Engineer: The target is PhnB protein: MGSHLNPYLGFTGDARQAMEFYRDVFGGELELGTVADFGSPDAPNAEAVMHARLDTTDGYTLMAWDVPAGFPHQPGNNVAVYLGGGDELRGHFERLAVGGTVTMPLDKQAWGDEAGSLVDRFGVNWMVNIPAERP

The starting antibody Fv, numbered sequentially along each chain, is: VH: EVTLKESGPALVKPTQTLTLTCTFSGFPPSKKSLGFGWIRQPPGKALEWLANINSSDRKDYNPSLKNRLTISKDTSKNQVVLTMTNMDPVDTATYYCARVVFGELTVWGQGTMVTVSS VL: DIQMTQSPSSLSASVGDRVTITCLASEDIDDDLAWYQQKPGKAPKLLIYAADSLLSGVPSRFSGSGSGTDYTLTISSLQPEDFATYYCQQTYDLPLTFGGGTKVEIK

Folding the sequences together gives this model.
């Protein structure tokens, strides 16, 4: 019964494509269930993702859904999925950026760490920080 | 409409190997995140989970039977196959395949009765 | 392995009765519990996932509750089509395990 915190990403019909992209970037095991899987195979939105979970090779958990019709949904950029870690994050940053927009190039910053940010091709805001080497 | 249908022999002799095929349909062609499983039920008895296979071809087996079971998936043929070796009369049961989502068995096949008898 | 102890193993009830079936897990399963209905000669059908979430099309007289190790399926007003065997299943850890089933019979 321990608590946990994971990004839960909302999409408007492309959650499967987004989560498959994130699996290609991060590796790991993707599982998802659709409206059809949970009892509505003939619905107009039968292919909509009710829940998806990616357990990445690096130990991250990302979750997602296709936001239901009529559900309040206001995409915004005041939240970023933050990745802190080592050199592997450079590769992740580059792959996440494909088809997206780099908003801050991944470079050494005034405080000593290497950091960068981007909005990916699905509109998700990412931030990466690689701490400076300390004596 | 999503459907699953089991096929295989209705009668198997003791020591023989059982091969069951589950054919699934009604899924979009680009389904790479599909998991499936096999469950059996002896007549008048409770359900028993046998094996799962996930979208990445990871296979999980009931440890009480793991030396006897093999599960595989061929998405080009829309098939999931279960092989069970060294069949015994106690293995007489209805065998079901199912769509697995987060461990839940969300869509079941109709089942196929397998009798193990001399 | 997580053992699922389901009770009662059978019960007799009349149309309109409130029916309660319990499922005890040998360890905390964090609400990763499903309920299935099986009518004679038919495959089981998923009724409830995540302990309390009803599948689309399942009548509202069915409800699931519980947490930790203790879970309950309730039928608030039994109907003729509800006479069946009910199974719980934990989805928390492998091997996936079922309760022994509860047969609901007409009185």
């Amino acid at each position: 019964m321990g608590s946990h915190l994971n990004p839960y990403l909302g999409f408007t019909g492309d959650a499967r494509q987004a989560m498959e992209f994130y699996r290609d970037v991060f590796g790991g095991e993707l599982e998802l269930g659709t409206v059809a899987d949970f009892g509505s195979p003939d619905a107009p939105n039968a292919e909509a993702v009710m829940h998806a979970r990616l357990d990445t090779t690096d130990g991250y958990t990302l979750m997602a859904w296709d936001v239901p019709a009529g559900f309040p949904h206001q995409p915004g950029n005041n939240v970023a999925v933050y990745l802190g870690g080592g050199d592997e994050l450079r590769g992740h940053f580059e792959r996440l950026a494909v088809g997206g927009t780099v908003t801050m190039p991944l470079d050494k910053q005034a405080w000593g760490d290497e950091a960068g940010s981007l909005v990916d091709r699905f509109g998700v805001n990412w931030m990466v920080n690689i701490p400076a080497e300390r004596p | 409409e999503v459907t699953l249908k089991e096929s295989g022999p209705a009668l198997v002799k003791p020591t023989q190997t059982l091969t069951l095929t589950c054919t699934f349909s009604g899924f979009p062609p680009s389904k790479k995140s599909l998991g499936f499983g096999w469950i059996r039920q002896p007549p008048g008895k409770a359900l028993e989970w046998l094996a799962n296979i996930n979208s990445s071809d990871r296979k999980d087996y009931n440890p009480s039977l793991k030396n006897r079971l093999t599960i595989s998936k061929d998405t080009s043929k829309n098939q999931v196959v279960l092989t069970m070796t060294n069949m015994d009369p106690v293995d007489t049961a209805t065998y079901y395949c199912a769509r697995v989502v987060f461990g839940e068995l969300t869509v079941w096949g109709q089942g196929t009765m397998v009798t193990v008898s001399s | 392995d997580i053992q699922m102890t389901q009770s009662p193993s059978s019960l007799s009830a009349s149309v309109g009765d409130r029916v309660t079936i319990t499922c005890l897990a040998s360890e905390d399963i964090d609400d990763d519990l499903a309920w299935y209905q099986q009518k004679p000669g038919k495959a089981p059908k998923l009724l409830i996932y995540a302990a309390d979430s009803l599948l689309s099309g399942v009548p509202s007289r069915f409800s699931g509750s519980g947490s930790g190790t203790d879970y309950t399926l309730t039928i608030s007003s039994l109907q003729p089509e509800d006479f069946a065997t009910y199974y719980c299943q934990q989805t928390y850890d492998l091997p996936l395990t079922f309760g022994g089933g509860t047969k609901v019979e007409i009185k």

Analyst: All structures and changes in binding here are computed predictions, not measurements.

Engineer: Round 1 makes the heavy-chain substitutions H:S33Y and H:T106Y. H:S33 in CDR-H1 rests against the target's L32, while H:T106 in CDR-H3 touches target F38 and hydrogen-bonds to the D37 backbone. What happens?

Analyst: The pair is predicted to weaken binding, so the start remains the running best. No reliable bound arrangement emerges. One or both tyrosines may be too bulky.

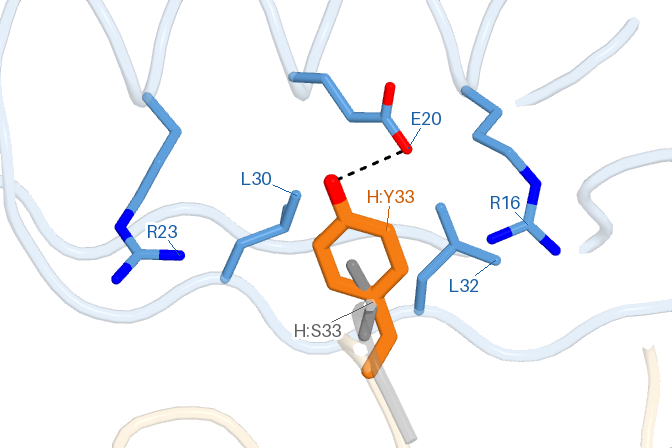
H:S33Y is shown with the old side chain gray, the new one orange, and target R16, E20, R23, L30 and L32 blue. Throughout, dashed lines are the polar contacts of just the one model drawn; the text counts only contacts that most of the models share.

Engineer: Round 2 pairs H:N54F with H:F102L. H:N54 in CDR-H2 hydrogen-bonds to target E29. H:F102 in CDR-H3 nestles against target E31, L32, H51 and R53, its backbone bonding to E31.

Analyst: This variant is predicted to bind more weakly and is dropped. Its placement is uncertain, but losing either a hydrogen-bond donor or an aromatic ring could be responsible.

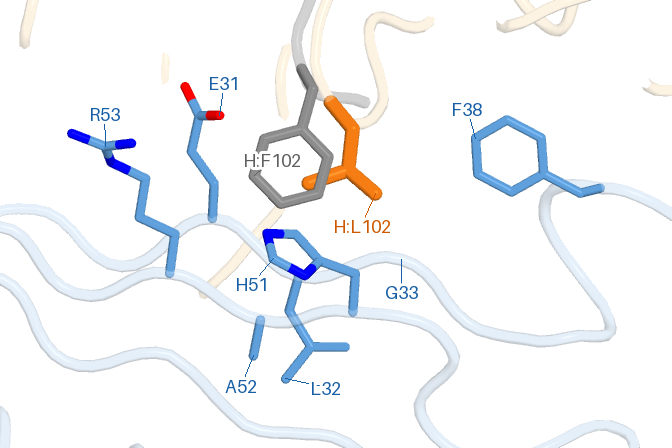
H:F102L appears with target E31, L32, F38, H51 and R53.

Engineer: Round 3 tries H:E104I in CDR-H3, where the glutamate has no lasting target contact.

Analyst: That is predicted to strengthen binding and becomes the running best. H:I104 lies against target F38, and H:R58 gains contact with target E29. A hydrophobic side chain probably suits the F38 ring better, and removing a negative charge may help near target D37.

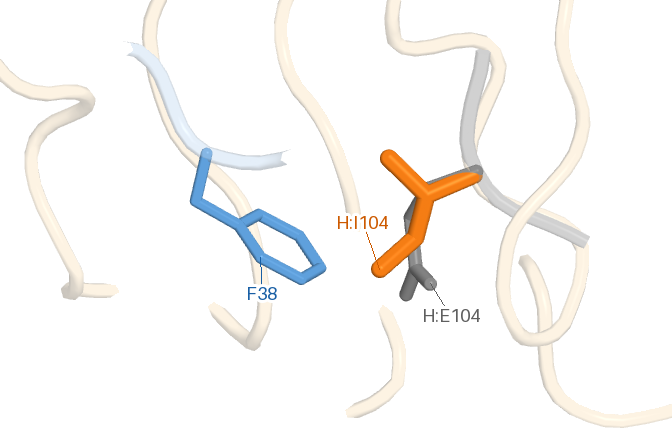
H:E104I is shown beside target F38.

Engineer: What about H:F102T in round 4? It replaces the ring lying against target E31, L32, H51 and R53.

Analyst: It is predicted to diminish binding sharply, so the phenylalanine stays. The new contacts cannot be assigned with confidence. Threonine is probably too small and polar to cover that patch.

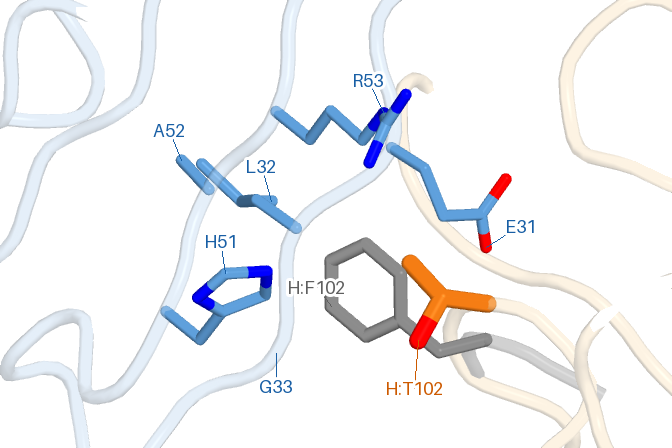
H:F102T appears among target E31, L32, H51 and R53.

Engineer: Round 5 changes the light chain with L:D28S and L:L55V. L:D28 in CDR-L1 grazes target M1, and L:L55 in CDR-L2 sits against target F38 and G39.

Analyst: Predicted binding is about the same, and neither is kept. L:S28 still grazes M1, while the shorter L:V55 only brushes F38 and G39. Some loosening there seems tolerable.

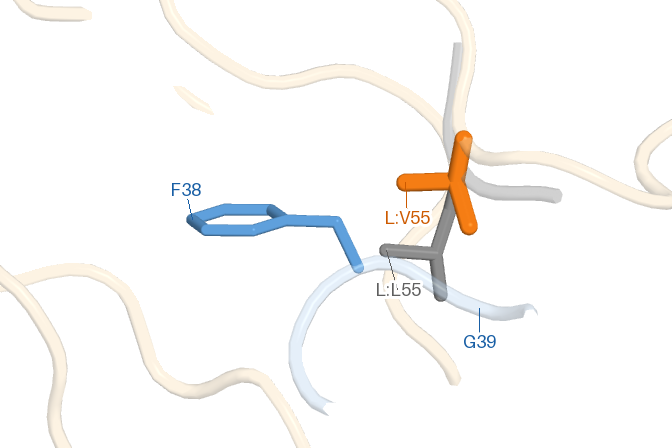
L:L55V is shown with target F38 and G39.

Engineer: Round 6 combines H:N54S and H:T106N. Currently H:N54 hydrogen-bonds to target E29, and H:T106 touches target F38.

Analyst: Little change in binding is predicted, so the running best stands. H:S54 keeps the E29 bond, H:S56 adds another, and L:Y92 meets target M1. H:N106 trades F38 contact for a bond to the target's D37 backbone, while H:V101 loses contact with D37. Gains and losses may cancel.

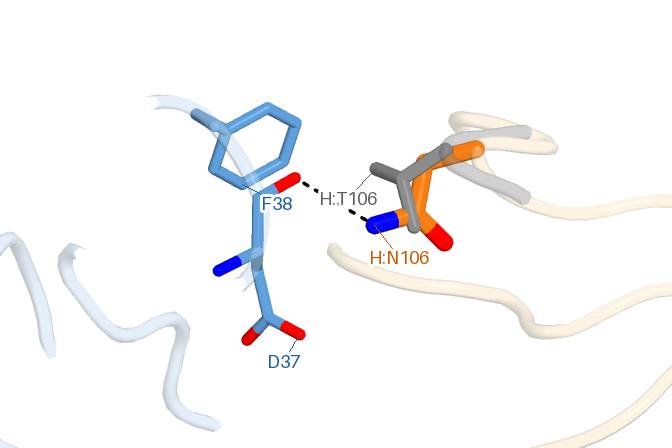
H:T106N appears with target D37 and F38.

Engineer: Round 7 brings H:S33V and H:V101K. H:S33 now only skims target R16 and L32, while H:V101 in CDR-H3 presses against target D37 and F38.

Analyst: Together they are predicted to weaken binding greatly, and are set aside. There is no dependable model of the complex. A long, charged lysine might fit poorly against F38 despite the nearby aspartate, but the two effects aren't separated.

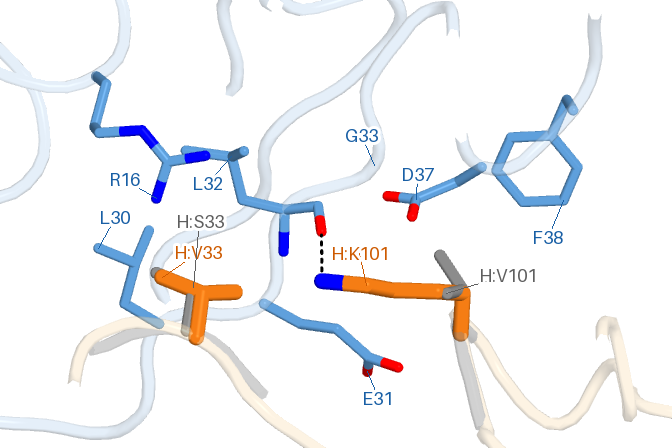
H:V101K and H:S33V are shown with target R16, L32, D37 and F38.

Engineer: Round 8 pairs H:S33V with H:G35K, also in CDR-H1. The serine skims target R16 and L32, and the glycine has no consistent partner.

Analyst: This variant is predicted to bind more tightly and becomes the running best. H:V33 lies along target L30, E31 and L32, and H:K35 forms a salt bridge with E31, though H:S55 loses its bond to the L30 backbone. Either better packing on this strand or charge pairing could explain the gain. It also points to H:V101K as the likelier problem in round 7.

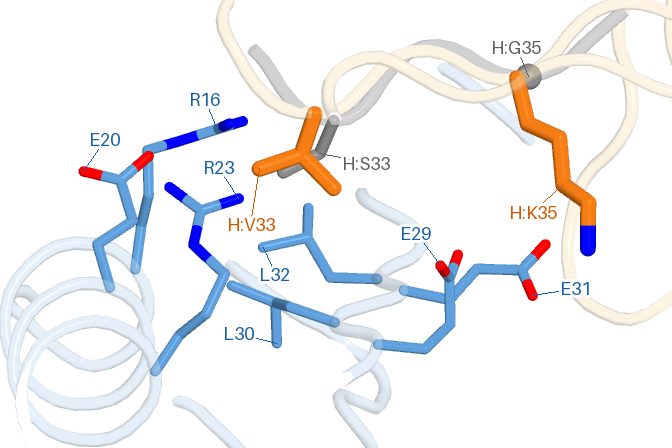
H:S33V and H:G35K appear with target R16, L30, E31 and L32.

Engineer: Round 9 is L:Y92I in CDR-L3, where the tyrosine leans on target M1. Does that matter?

Analyst: Predicted binding hardly moves, and the tyrosine stays. Isoleucine scarcely reaches M1, suggesting that this contact contributes little.

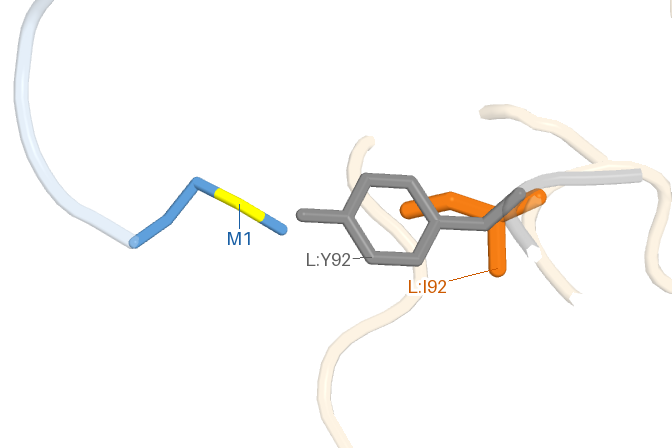
L:Y92I is shown with target M1.

Engineer: Round 10 makes H:K31T and H:V33T in CDR-H1. H:K31 brushes target R16, T34 and E47, while H:V33 covers target L30, E31 and L32.

Analyst: Binding is predicted to stay level, so neither carries forward. H:T31 has no stable contact. H:T33 retains L30 and L32 and hydrogen-bonds to R16, probably fitting because threonine shares valine's branched shape.

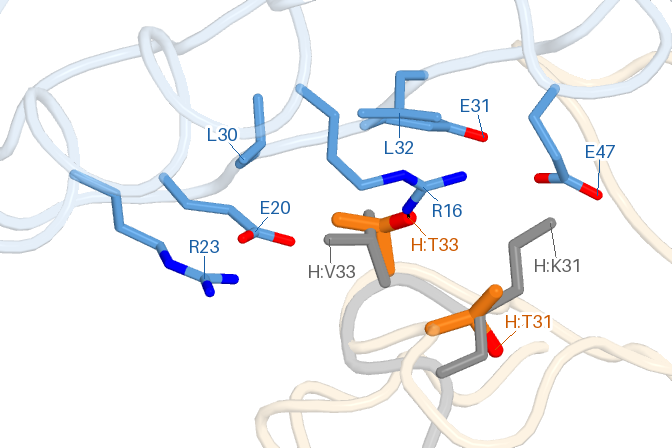
H:V33T and H:K31T appear with target R16, L30, E31, L32 and E47.

Engineer: Round 11 joins H:R99K with L:L55F. H:R99 in CDR-H3 forms a salt bridge with target D37, and L:L55 touches target F38.

Analyst: The prediction is essentially unchanged, as is the running best. H:K99 keeps the bridge, L:F55 meets F38, and H:S56 gains a bond to target E29. Each replacement appears to preserve the relevant chemistry.

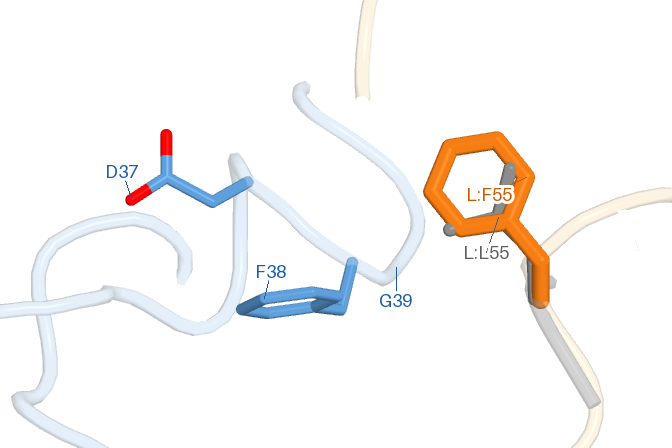
L:L55F is shown with target D37, F38 and G39.

Engineer: Round 12 tries H:K35N, replacing the lysine paired with target E31.

Analyst: Predicted binding holds steady, and lysine is retained. H:N35 hydrogen-bonds to E31, and H:S56 to target E29. A neutral donor seems sufficient here, although the added E29 bond could be compensating.

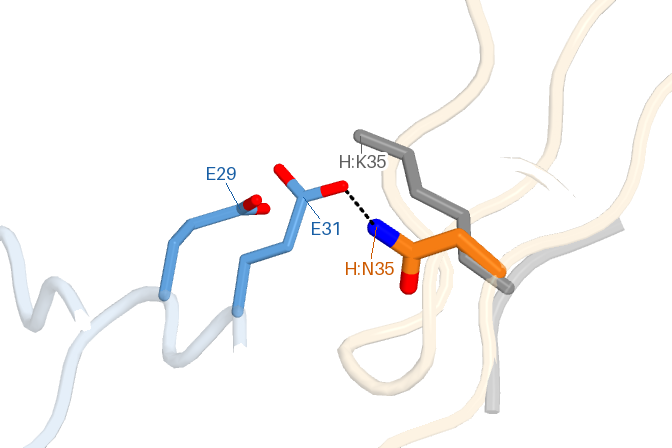
H:K35N appears with target E29 and E31.

Engineer: Round 13 makes H:F102L alone. The phenylalanine now contacts target E31, L32, H51, A52 and R53, with its backbone bonded to E31.

Analyst: The result is predicted to bind far more weakly and is discarded. Leucine keeps the backbone bond but loses L32 and A52. H:V33 also loses E31, while H:V101 picks up target G33. Given the threonine result too, this patch probably needs a broad, flat ring rather than just a hydrophobic group.

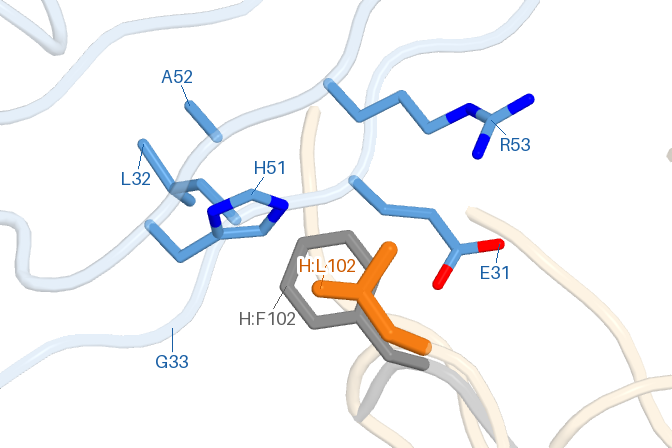
H:F102L is shown among target E31, L32, H51, A52 and R53.

Engineer: Round 14 is L:L55Q, at the leucine beside target F38.

Analyst: No appreciable shift in binding is predicted, and leucine stays. Glutamine maintains the F38 contact and bonds to the target's D37 backbone. That bond may only repay the cost of removing water from the amide.

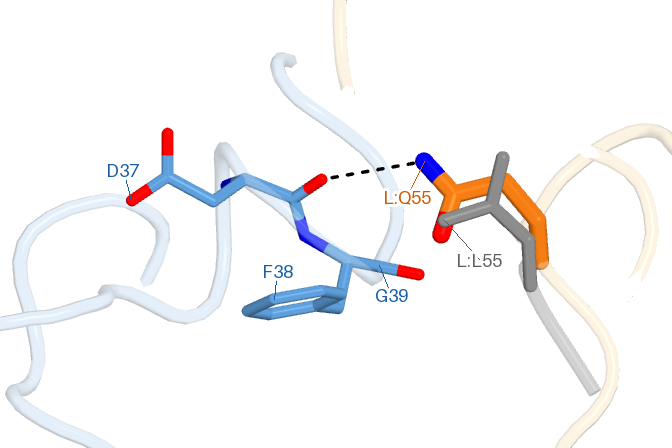
L:L55Q appears with target D37, F38 and G39.

Engineer: And L:L55F alone in round 15, at that same contact with target F38?

Analyst: Predicted binding is again similar, so it isn't adopted. The ring touches F38 as leucine does, apparently gaining nothing from its extra size.

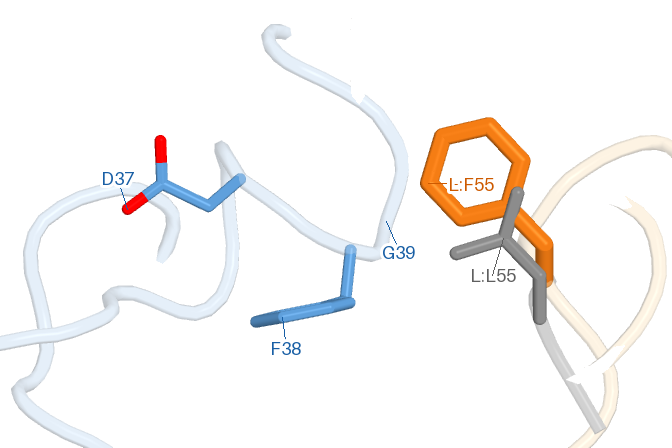
L:L55F is drawn beside target D37, F38 and G39.

Engineer: Round 16 tries L:D28A, where the aspartate lightly touches target M1.

Analyst: That leaves predicted binding much as it is, and the running best stands. Alanine also just grazes M1, so the position looks peripheral.

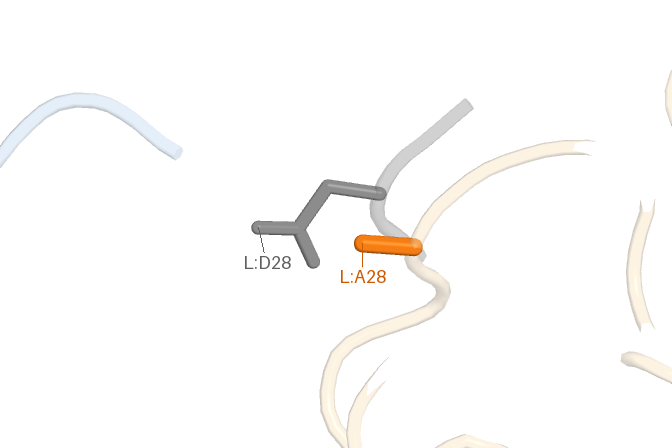
L:D28A is shown with no target residue near enough to draw.

Engineer: Round 17 makes H:N54S alone, replacing the asparagine that hydrogen-bonds to target E29.

Analyst: It is predicted to boost binding and is kept. H:S54 preserves the bond, and H:S56 adds its own to E29. The smaller residue may let both hydroxyls settle around the carboxylate, although the H:S56 bond also appears in rounds without a gain, so it isn't the whole explanation. In round 6, H:T106N or the different background may have masked the benefit.

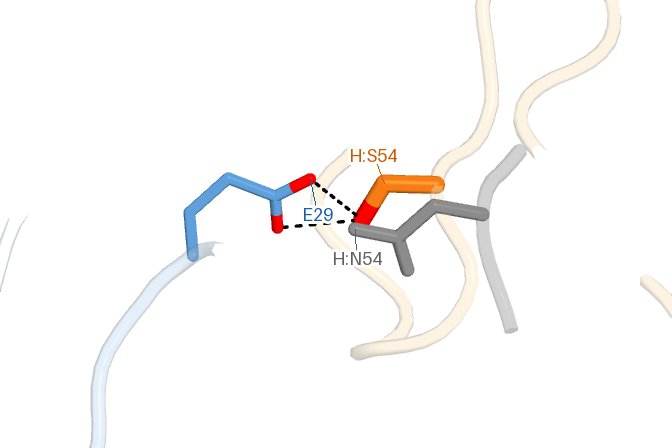
H:N54S appears with target E29.

Engineer: Which design is best overall?

Analyst: The one carrying H:S33V, H:G35K, H:N54S and H:E104I. It is predicted to bind far more tightly than the start, with moderate confidence in the modelled interface. Its sequence is: VH: EVTLKESGPALVKPTQTLTLTCTFSGFPPSKKVLKFGWIRQPPGKALEWLANISSSDRKDYNPSLKNRLTISKDTSKNQVVLTMTNMDPVDTATYYCARVVFGILTVWGQGTMVTVSS VL: DIQMTQSPSSLSASVGDRVTITCLASEDIDDDLAWYQQKPGKAPKLLIYAADSLLSGVPSRFSGSGSGTDYTLTISSLQPEDFATYYCQQTYDLPLTFGGGTKVEIK

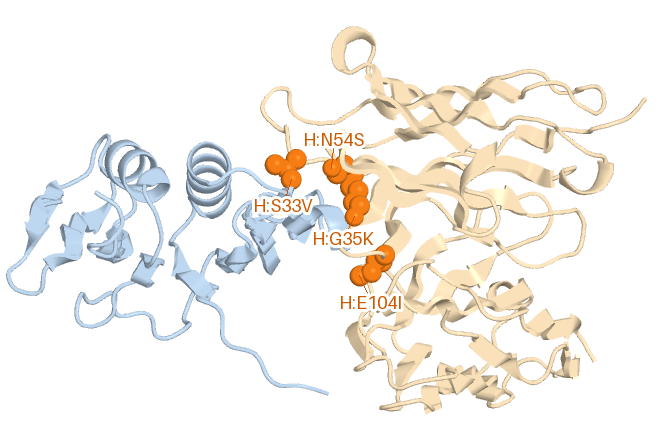
The whole complex shows the target in pale blue and the binder in pale orange, with side chains that differ from the start as orange spheres.

Engineer: What does this target want from a binder?

Analyst: The predictions favor phenylalanine at H:102, against target strand residues E31, L32, H51, A52 and R53. Along the target's E29 to L32 strand, they favor a small branched residue at H:33, lysine or asparagine at H:35 for E31, and serines at H:54 and H:56 for E29.

On the target's helix, they favor a positive charge at H:99 for D37 and largely hydrophobic surroundings for F38, supplied by H:V101, H:I104, H:T106, L:Y49 and L:L55. L:S56 adds hydrogen bonds to target F38 through S40, though no round varies it. L:28, L:55 and L:92 tolerate the replacements tried.

The clearest thing to avoid is a smaller, nonaromatic residue at H:102. With less certainty, because these come only in pairs, the predictions also disfavor lysine at H:101 and bulky aromatics at H:33, H:54 and H:106.